An isoleucine on one strand of the Vampirovibrio tRNA-specific adenosine deaminase anchored the site studied here. The starting design, a 93-residue minibinder, packed against its side chain, hydrogen-bonded to its backbone and also covered a neighboring helix.

Target sequence: MTSQNPHIPFMQAALAVAEQALPQDVPVGAVLIKKGQIICQAHNRREIDHNPIGHAEILCLEMAGNTLKNWRLSSCTLYVTLEPCPMCLSAILQARIDTLVYGASDPVMGACGSAMNLLPSSGGPKVIQSILETESRAMLKTFFKDRR

Starting binder: EEEEEEDEEDEEALEIILKILRSKKKKGKLRVIVTPLLIIIKAGKKVYTFQPSPEHLVLITDGKQMKFSKKSLKKVEAFIKELEGDGVEIEVQ

Computed backbone of the complex, before any changes:
């Protein structure tokens, strides 16, 4: 039998990817799943690529569209270690992502209910929060502590 | 006609990857997470994620995907047992 929480393995993969952003970038990682299979994964690359919109979510959506040869990413689940900001949530909505799963809430920029709520009243993704939240938050806290 | 598995890697490619991982083990840099769906090997800053699919064993690393025959899963599982016997931390979920 699979684990009781099927989101945990994929969030673990997203966390592992998030670590790859260190030490240059904020350690946020994302994986995109279709039919139970990882289609792509990405971590923040703003510093690494000098890309002001190089968030894990944006990069993952771009890669998935290219891999699937379709801008509609319906029936896909996006796992991300930190609650999406307004930019990324809008991209997620445009891509028609079916399910959004995130780890840690973002009280500063989180657009799914923490700092603000930009989810549509209907027609948006199913949102599942707090999957491996403690681990996601710990990684972020360590990054910012080292940068005081 | 059976669709050609043109992107499928042979077992020799997998053996090279496992050899690289054994080198990382000797430096104390491996940590492994085993779940029902994925085997995730953290090798220092690199991450190797093995995912069985209906048709293949897929390895995802460095943003690239490599496909292996489904039989290769047993080889990876044996490698995980080898790592456990060598004292590598294996987290099972």
């Amino acid at each position: 039998m699979t684990s009781q929480n099927p989101h945990i393995p994929f969030m673990q993969a997203a966390l592992a990817v998030a670590e790859q952003a260190l030490p240059q970038d904020v350690p946020v990682g994302a994986v995109l799943i279709k039919k139970g299979q990882i289609i792509c994964q990405a971590h923040n690359r703003r510093e690494i690529d000098h890309n002001p919109i190089g968030h894990a979510e944006i990069l993952c959506l771009e890669m998935a569209g290219n891999t699937l040869k379709n801008w509609r990413l319906s029936s896909c689940t996006l796992y991300v270690t930190l609650e999406p900001c307004p930019m990324c949530l809008s991209a997620i909505l445009q891509a028609r992502i079916d399910t959004l799963v995130y780890g840690a809430s973002d009280p500063v920029m989180g657009a799914c209910g923490s700092a603000m709520n930009l989810l549509p009243s209907s027609g948006g993704p199913k949102v599942i929060q707090s999957i491996l939240e403690t681990e996601s938050r710990a990684m972020l806290k360590t990054f910012f502590k080292d940068r005081r | 006609e059976e669709e050609e598995e043109e992107d499928e890697e042979d077992e020799e490619a997998l053996e090279i990857i496992l050899k690289i991982l054994r080198s990382k083990k000797k430096k104390g840099k491996l940590r492994v997470i085993v779940t029902p769906l994925l085997i995730i090997i953290k090798a220092g800053k690199k991450v190797y994620t093995f995912q069985p699919s209906p048709e293949h064993l897929v390895l995802i690393t460095d943003g690239k995907q490599m496909k292996f025959s489904k039989k290769s899963l047993k080889k990876v599982e044996a490698f995980i047992k080898e790592l456990e016997g060598d004292g590598v931390e294996i987290e099972v979920q």

All structures and binding effects below came from computation alone, with nothing measured. Each step mutated the binder's parent sequence, the best design up to that point, and was compared with it.

## Step 1: Position 40

Leucine went in place of Ile40, a strand residue that packed on Gln12 and Ala13 of the target helix. Model output showed greatly impaired binding, with no reliable pose. Leucine is equally hydrophobic but branches farther from the backbone, so shape probably mattered.

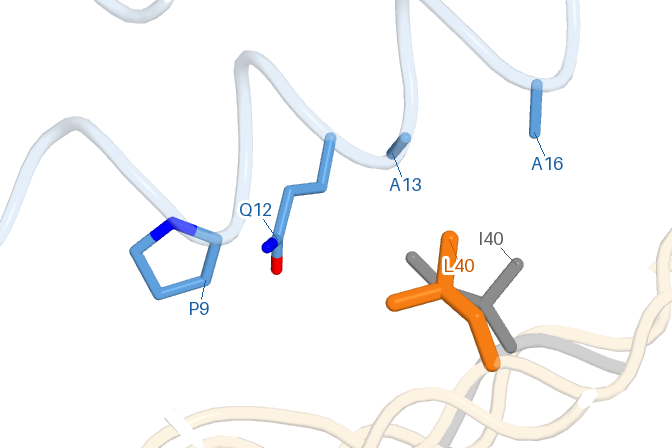
Leucine (orange) in place of Ile40 (gray), with target Gln12 and Ala13 among the residues in blue. Dashes in these pictures mark polar contacts in a single prediction; some don't hold up in repeat predictions, and the text doesn't count them.

## Step 2: Position 93

Arginine went in place of the terminal Gln93, which packed against and hydrogen-bonded to target Gln12. This likely disfavored complex formation, and the binder's placement became uncertain. A longer, charged side chain may have been a poorer partner for that glutamine.

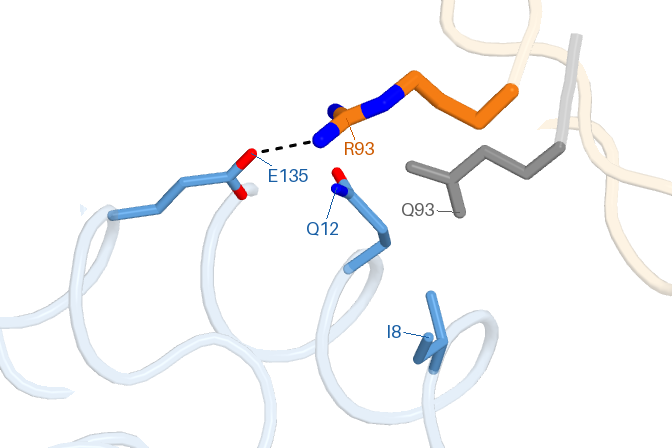
Arginine in place of Gln93, near target Ile8 and Gln12.

## Step 3: Positions 36, 38 and 60

Arginine went in place of Pro36, glutamate in place of Leu38 and methionine in place of Ile60. On the target, Pro36 had touched Ser3; Leu38 had touched Pro9, Phe10 and Ile38; and Ile60 had touched Ile38 and Gln41.

Predicted affinity fell sharply, and no convincing complex emerged. Burying glutamate in a hydrophobic patch could be costly, though no mutation was tested separately.

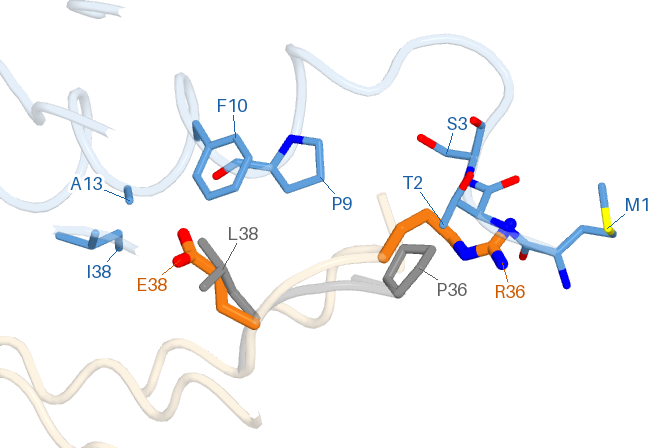
Arginine and glutamate in place of Pro36 and Leu38, overlaid on the parent's pose near target Ser3, Pro9 and Phe10.

## Step 4: Positions 37, 42 and 51

Tyrosine went in place of Leu37, aspartate in place of Lys42 and phenylalanine in place of Gln51. Leu37 had packed on target Pro9 and Phe10, while Lys42 lay on Ala16 and formed a salt bridge with Glu19. Gln51 had touched target Gln37 and hydrogen-bonded to the backbone of Gly36 and Ile38.

Modelled binding was severely impaired, without a dependable pose. Phenylalanine cannot make those hydrogen bonds and aspartate could repel Glu19, but the blame could not be divided.

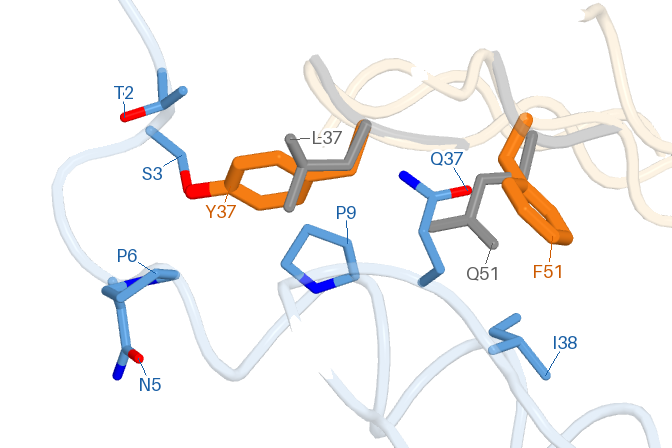
Phenylalanine and tyrosine in place of Gln51 and Leu37, overlaid on the parent's pose near target Pro9, Gln37 and Ile38.

## Step 5: Positions 37, 40 and 91

Arginine went in place of Leu37 and proline in place of Ile40, both facing the target helix, with aspartate in place of Glu91, which grazed target Gln12. The set likely disfavored complex formation strongly, leaving the pose unresolved. Proline tends to disrupt strands and arginine brought charge to a nonpolar patch, so either might have contributed.

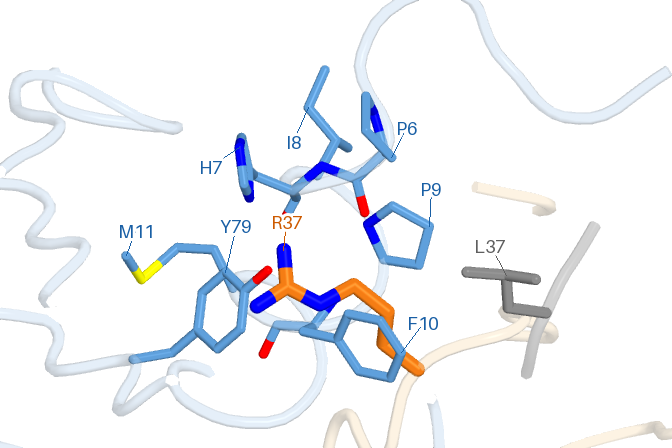
Arginine in place of Leu37, overlaid on the parent's pose near target Pro9 and Phe10.

## Step 6: Positions 37, 51 and 91

Phenylalanine went in place of Leu37, serine in place of Gln51 and asparagine in place of Glu91, at positions facing target Pro9 and Phe10, the Gly36 to Ile38 stretch, and Gln12, respectively. Predicted affinity dropped steeply, again without a trustworthy complex. Serine may have been too short to reach the target backbone, or the ring too bulky.

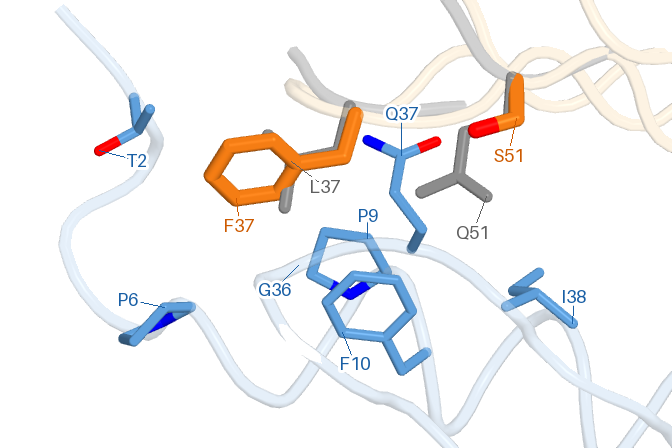
Phenylalanine and serine in place of Leu37 and Gln51, overlaid on the parent's pose near target Phe10, Gly36 and Ile38.

## Step 7: Positions 42, 53 and 60

Glutamate went in place of Lys42, the partner of target Glu19, and histidine in place of Ser53, which brushed target Gln37. Leucine went in place of Ile60, against target Ile38 and Gln41.

The model indicated much poorer binding and could not place the binder with confidence. As in step 4, an acid near Glu19 was one possible cause among several.

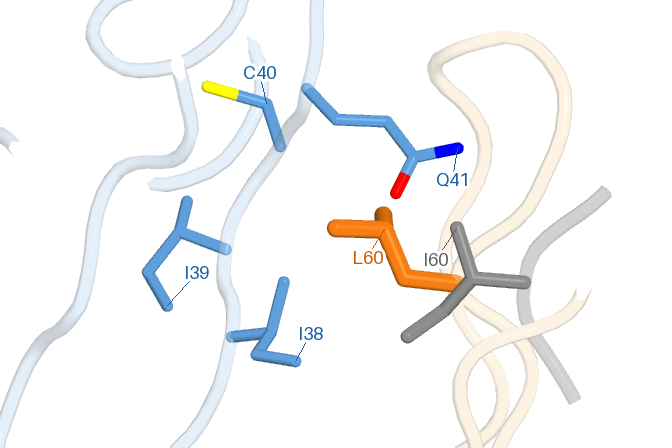
Leucine in place of Ile60, beside target Ile38, Cys40 and Gln41.

## Step 8: Position 53

Methionine went in place of Ser53, a strand residue only just within reach of target Gln37. This likely favored complex formation by a wide margin, and the variant became the parent sequence.

Met53 packed on that glutamine, as did binder Val58, while His56 hydrogen-bonded to it. Binder Gln65 lost its bond to the backbone of target Ile39. The long, flexible side chain probably covered surface that serine had left open.

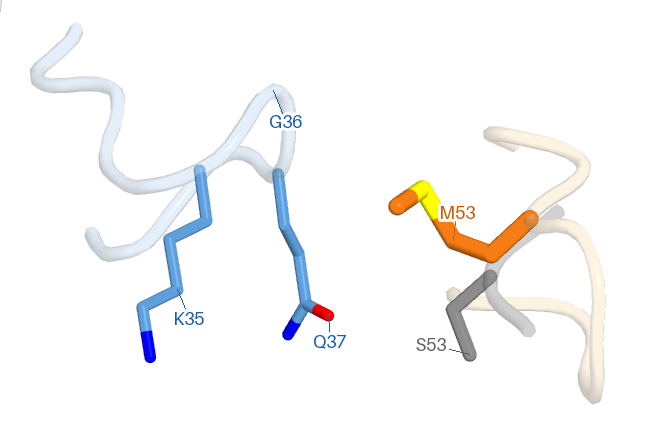
Methionine in place of Ser53, beside target Lys35, Gly36 and Gln37.

## Step 9: Position 62

Glycine went in place of Asp62, a loop residue skimming target Gln20. Predicted affinity stayed about level, so the parent sequence was kept. Binder Val47 and Thr49 gained hydrogen bonds to target Gln41, while Lys45 lost one to Gln20, apparently a trade with little net value.

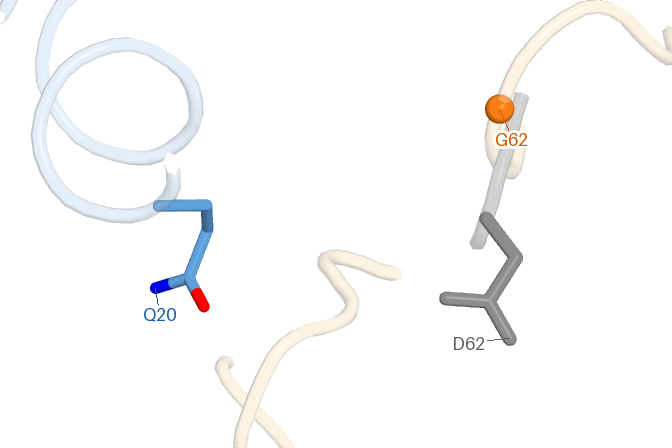
Glycine in place of Asp62, near target Gln20.

## Step 10: Position 65

Arginine went in place of Gln65, a strand residue hydrogen-bonded to the backbone of target Ile38. Modelled binding was essentially unaltered, and the mutation was set aside. Arginine kept that bond, added one to target Gln37 and packed on Ile39, but binder Val58 lost contact with Gln37, perhaps offsetting the gains.

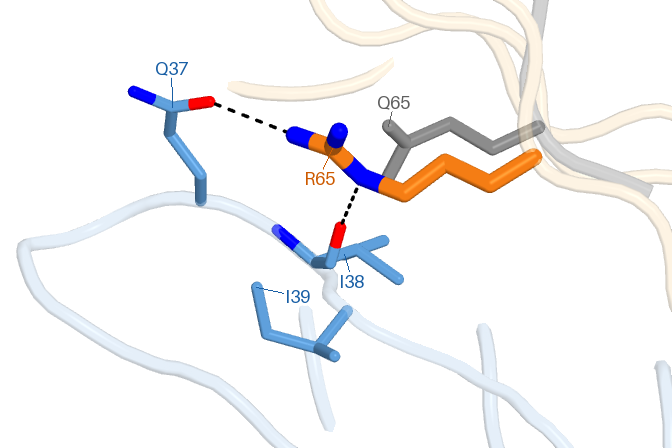
Arginine in place of Gln65, along target Gln37, Ile38 and Ile39.

## Step 11: Position 63

Asparagine went in place of Gly63, a loop residue with no lasting target contact. This likely left complex formation unaffected, and the parent sequence stood. The asparagine packed on target Met63, a contact that seemed to add little.

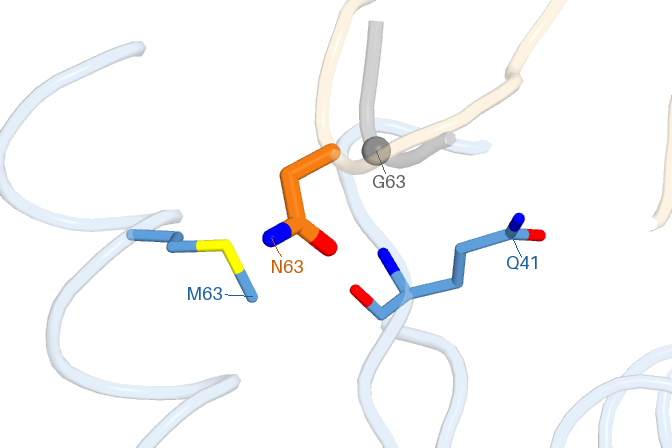
Asparagine in place of Gly63, near target Gln41 and Met63.

## Step 12: Position 60

Valine went in place of Ile60, which rested on target Ile38 and Gln41. Predicted affinity rose greatly, giving a new parent sequence.

Valine kept both contacts and added target Cys40. Its backbone hydrogen-bonded to Gln41, as did that of binder Val47, which also reached target Val17. Binder Leu38 lost contact with target Ile38, and Lys45 lost its bond to Gln20. Removing one methyl group probably let the binder's sheet settle closer while retaining a strand-friendly branched residue.

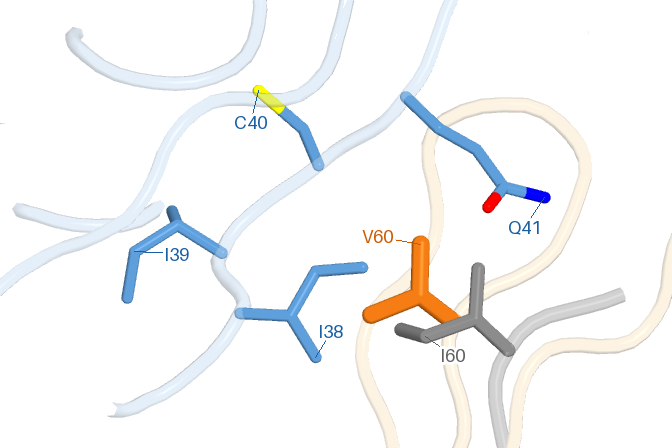
Valine in place of Ile60, against target Ile38, Cys40 and Gln41.

## Step 13: Positions 37, 42 and 62

Alanine went in place of Leu37, on target Pro9 and Phe10, and methionine in place of Lys42, on target Ala16 and Glu19. Glycine went in place of Asp62, by then clear of the target. The model showed about the same binding, and nothing was carried forward.

Contacts with Phe10 and Glu19 were lost, while Gly62 made a backbone hydrogen bond with target Gln41. Either the losses were cheap or that bond compensated.

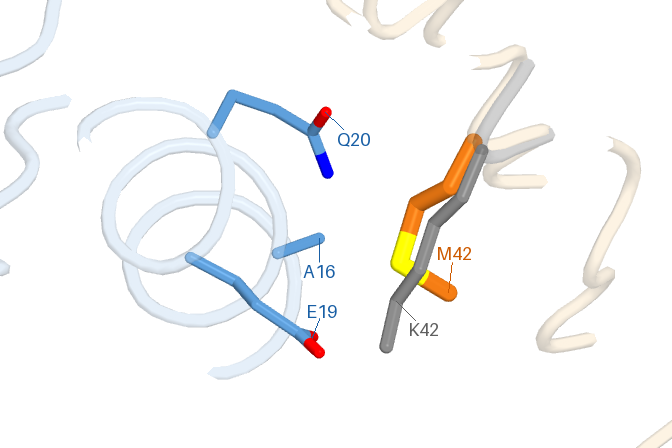
Methionine in place of Lys42, near target Ala16 and Glu19.

## Step 14: Position 36

Serine went in place of Pro36, a loop residue now resting on target Thr2. Complex formation was likely unaffected, so the parent sequence remained. Serine merely grazed target Pro9, suggesting that the proline's packing had mattered little.

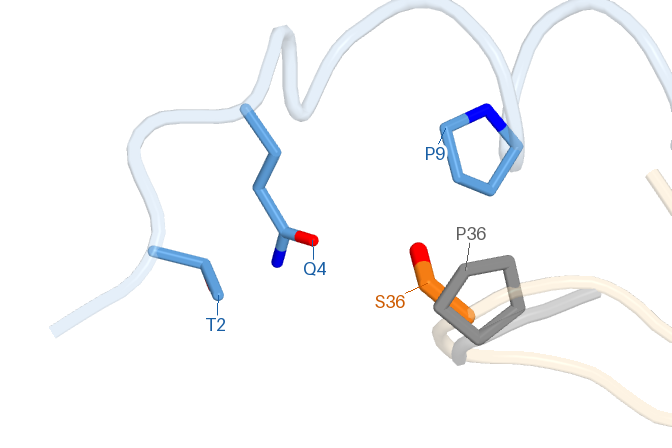
Serine in place of Pro36, near target Thr2 and Pro9.

## Step 15: Positions 36, 49 and 65

Serine went in place of Pro36, leucine in place of Thr49 and arginine in place of Gln65. On the target, Pro36 had touched Thr2, strand residue Thr49 had packed on Ile38 and hydrogen-bonded to Gln41, and Gln65 had touched Thr67 and bonded to the Ile38 backbone. Predicted affinity rose, and all three entered the parent sequence.

Leu49 traded the hydrogen bond for packing across target Ala13, Ile38 and Gln41, plausibly filling the space between helix and strand. Arg65 repeated its step 10 contacts, and binder Glu3 gained a salt bridge with target Lys35. Serine and arginine had each looked neutral earlier, but leucine was never tried alone, so the credit belonged to the combination.

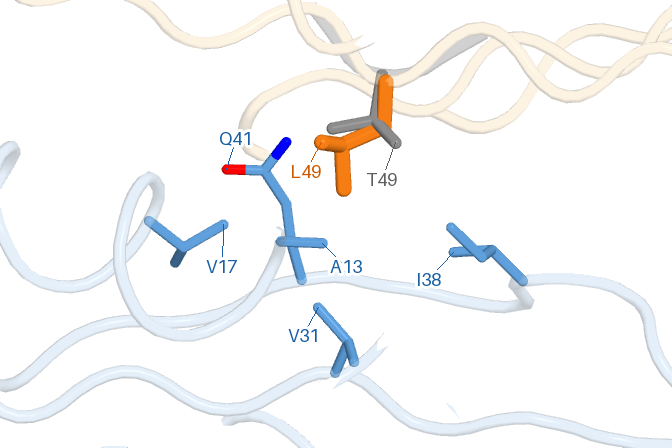
Leucine in place of Thr49, among target Ala13, Ile38 and Gln41.

## Step 16: Positions 16, 42 and 58

Glutamate went in place of Ile16, a helix residue away from the target, methionine in place of Lys42, the partner of target Glu19, and isoleucine in place of Val58, which grazed target Gln37 and Ile38. Modelled binding barely moved, and the parent sequence was retained.

Ile58 packed on target Gln37, though binder His56 lost its bond there. Met42 kept contact with target Ala16, again suggesting that the salt bridge was dispensable.

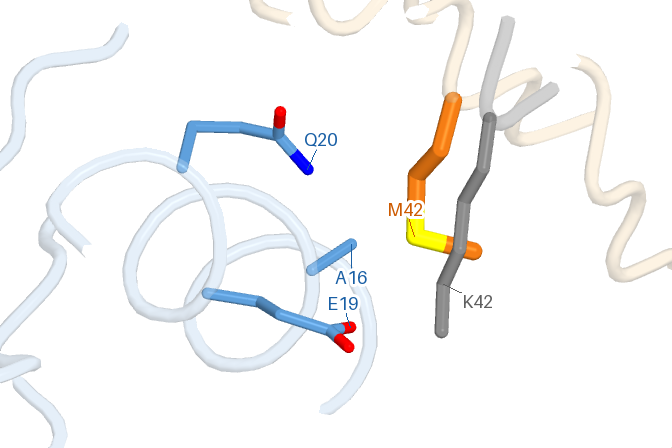
Methionine in place of Lys42, beside target Ala16, Glu19 and Gln20.

## Step 17: Position 37

Alanine alone went in place of Leu37, which lay on target Pro9 and Phe10. It likely left complex formation unaffected and was not adopted. Alanine kept only the Pro9 contact, and binder Glu3 lost its bridge to target Lys35, so neither lost contact seemed essential.

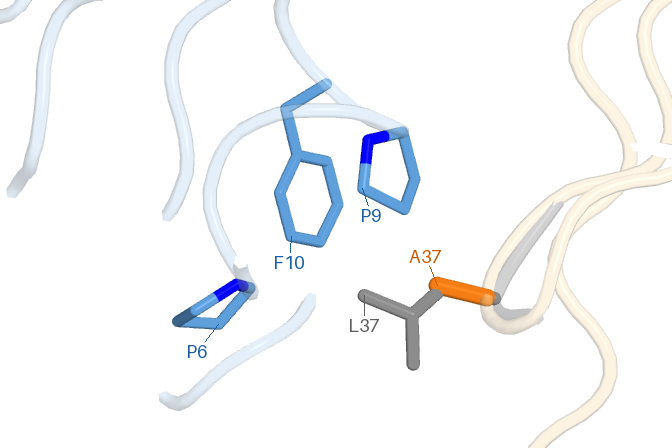
Alanine in place of Leu37, near target Pro9 and Phe10.

## What this target wants

The best design came from step 15 and carried Ser36, Leu49, Met53, Val60 and Arg65. It was predicted to bind far better than the start, with a confidently modelled interface.

Final binder: EEEEEEDEEDEEALEIILKILRSKKKKGKLRVIVTSLLIIIKAGKKVYLFQPMPEHLVLVTDGKRMKFSKKSLKKVEAFIKELEGDGVEIEVQ

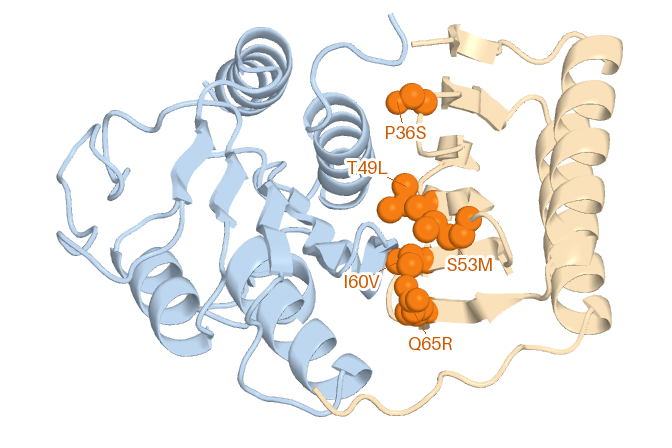
The final complex, with the target pale blue, the binder pale orange and the mutated side chains as orange spheres.

The predictions favored close packing along the target strand from Gln37 to Gln41. The clearest gains came from a long nonpolar methionine at binder position 53 and a compact valine at 60. Leucine at 49 spanned the target's helix and strand as part of a favorable combination, while Gln51 and either glutamine or arginine at 65 supplied hydrogen bonds to the target backbone.

Against the target helix, the predictions favored keeping Ile40, Gln93 and a hydrophobic residue at binder position 38. Position 37 accepted leucine or alanine, and 42 accepted lysine or methionine. The modelled results argued directly against leucine at 40 and arginine at 93. Acids at 38 or 42, proline at 40, aromatics or arginine at 37 and replacements for Gln51 also looked risky, although these appeared only alongside other mutations.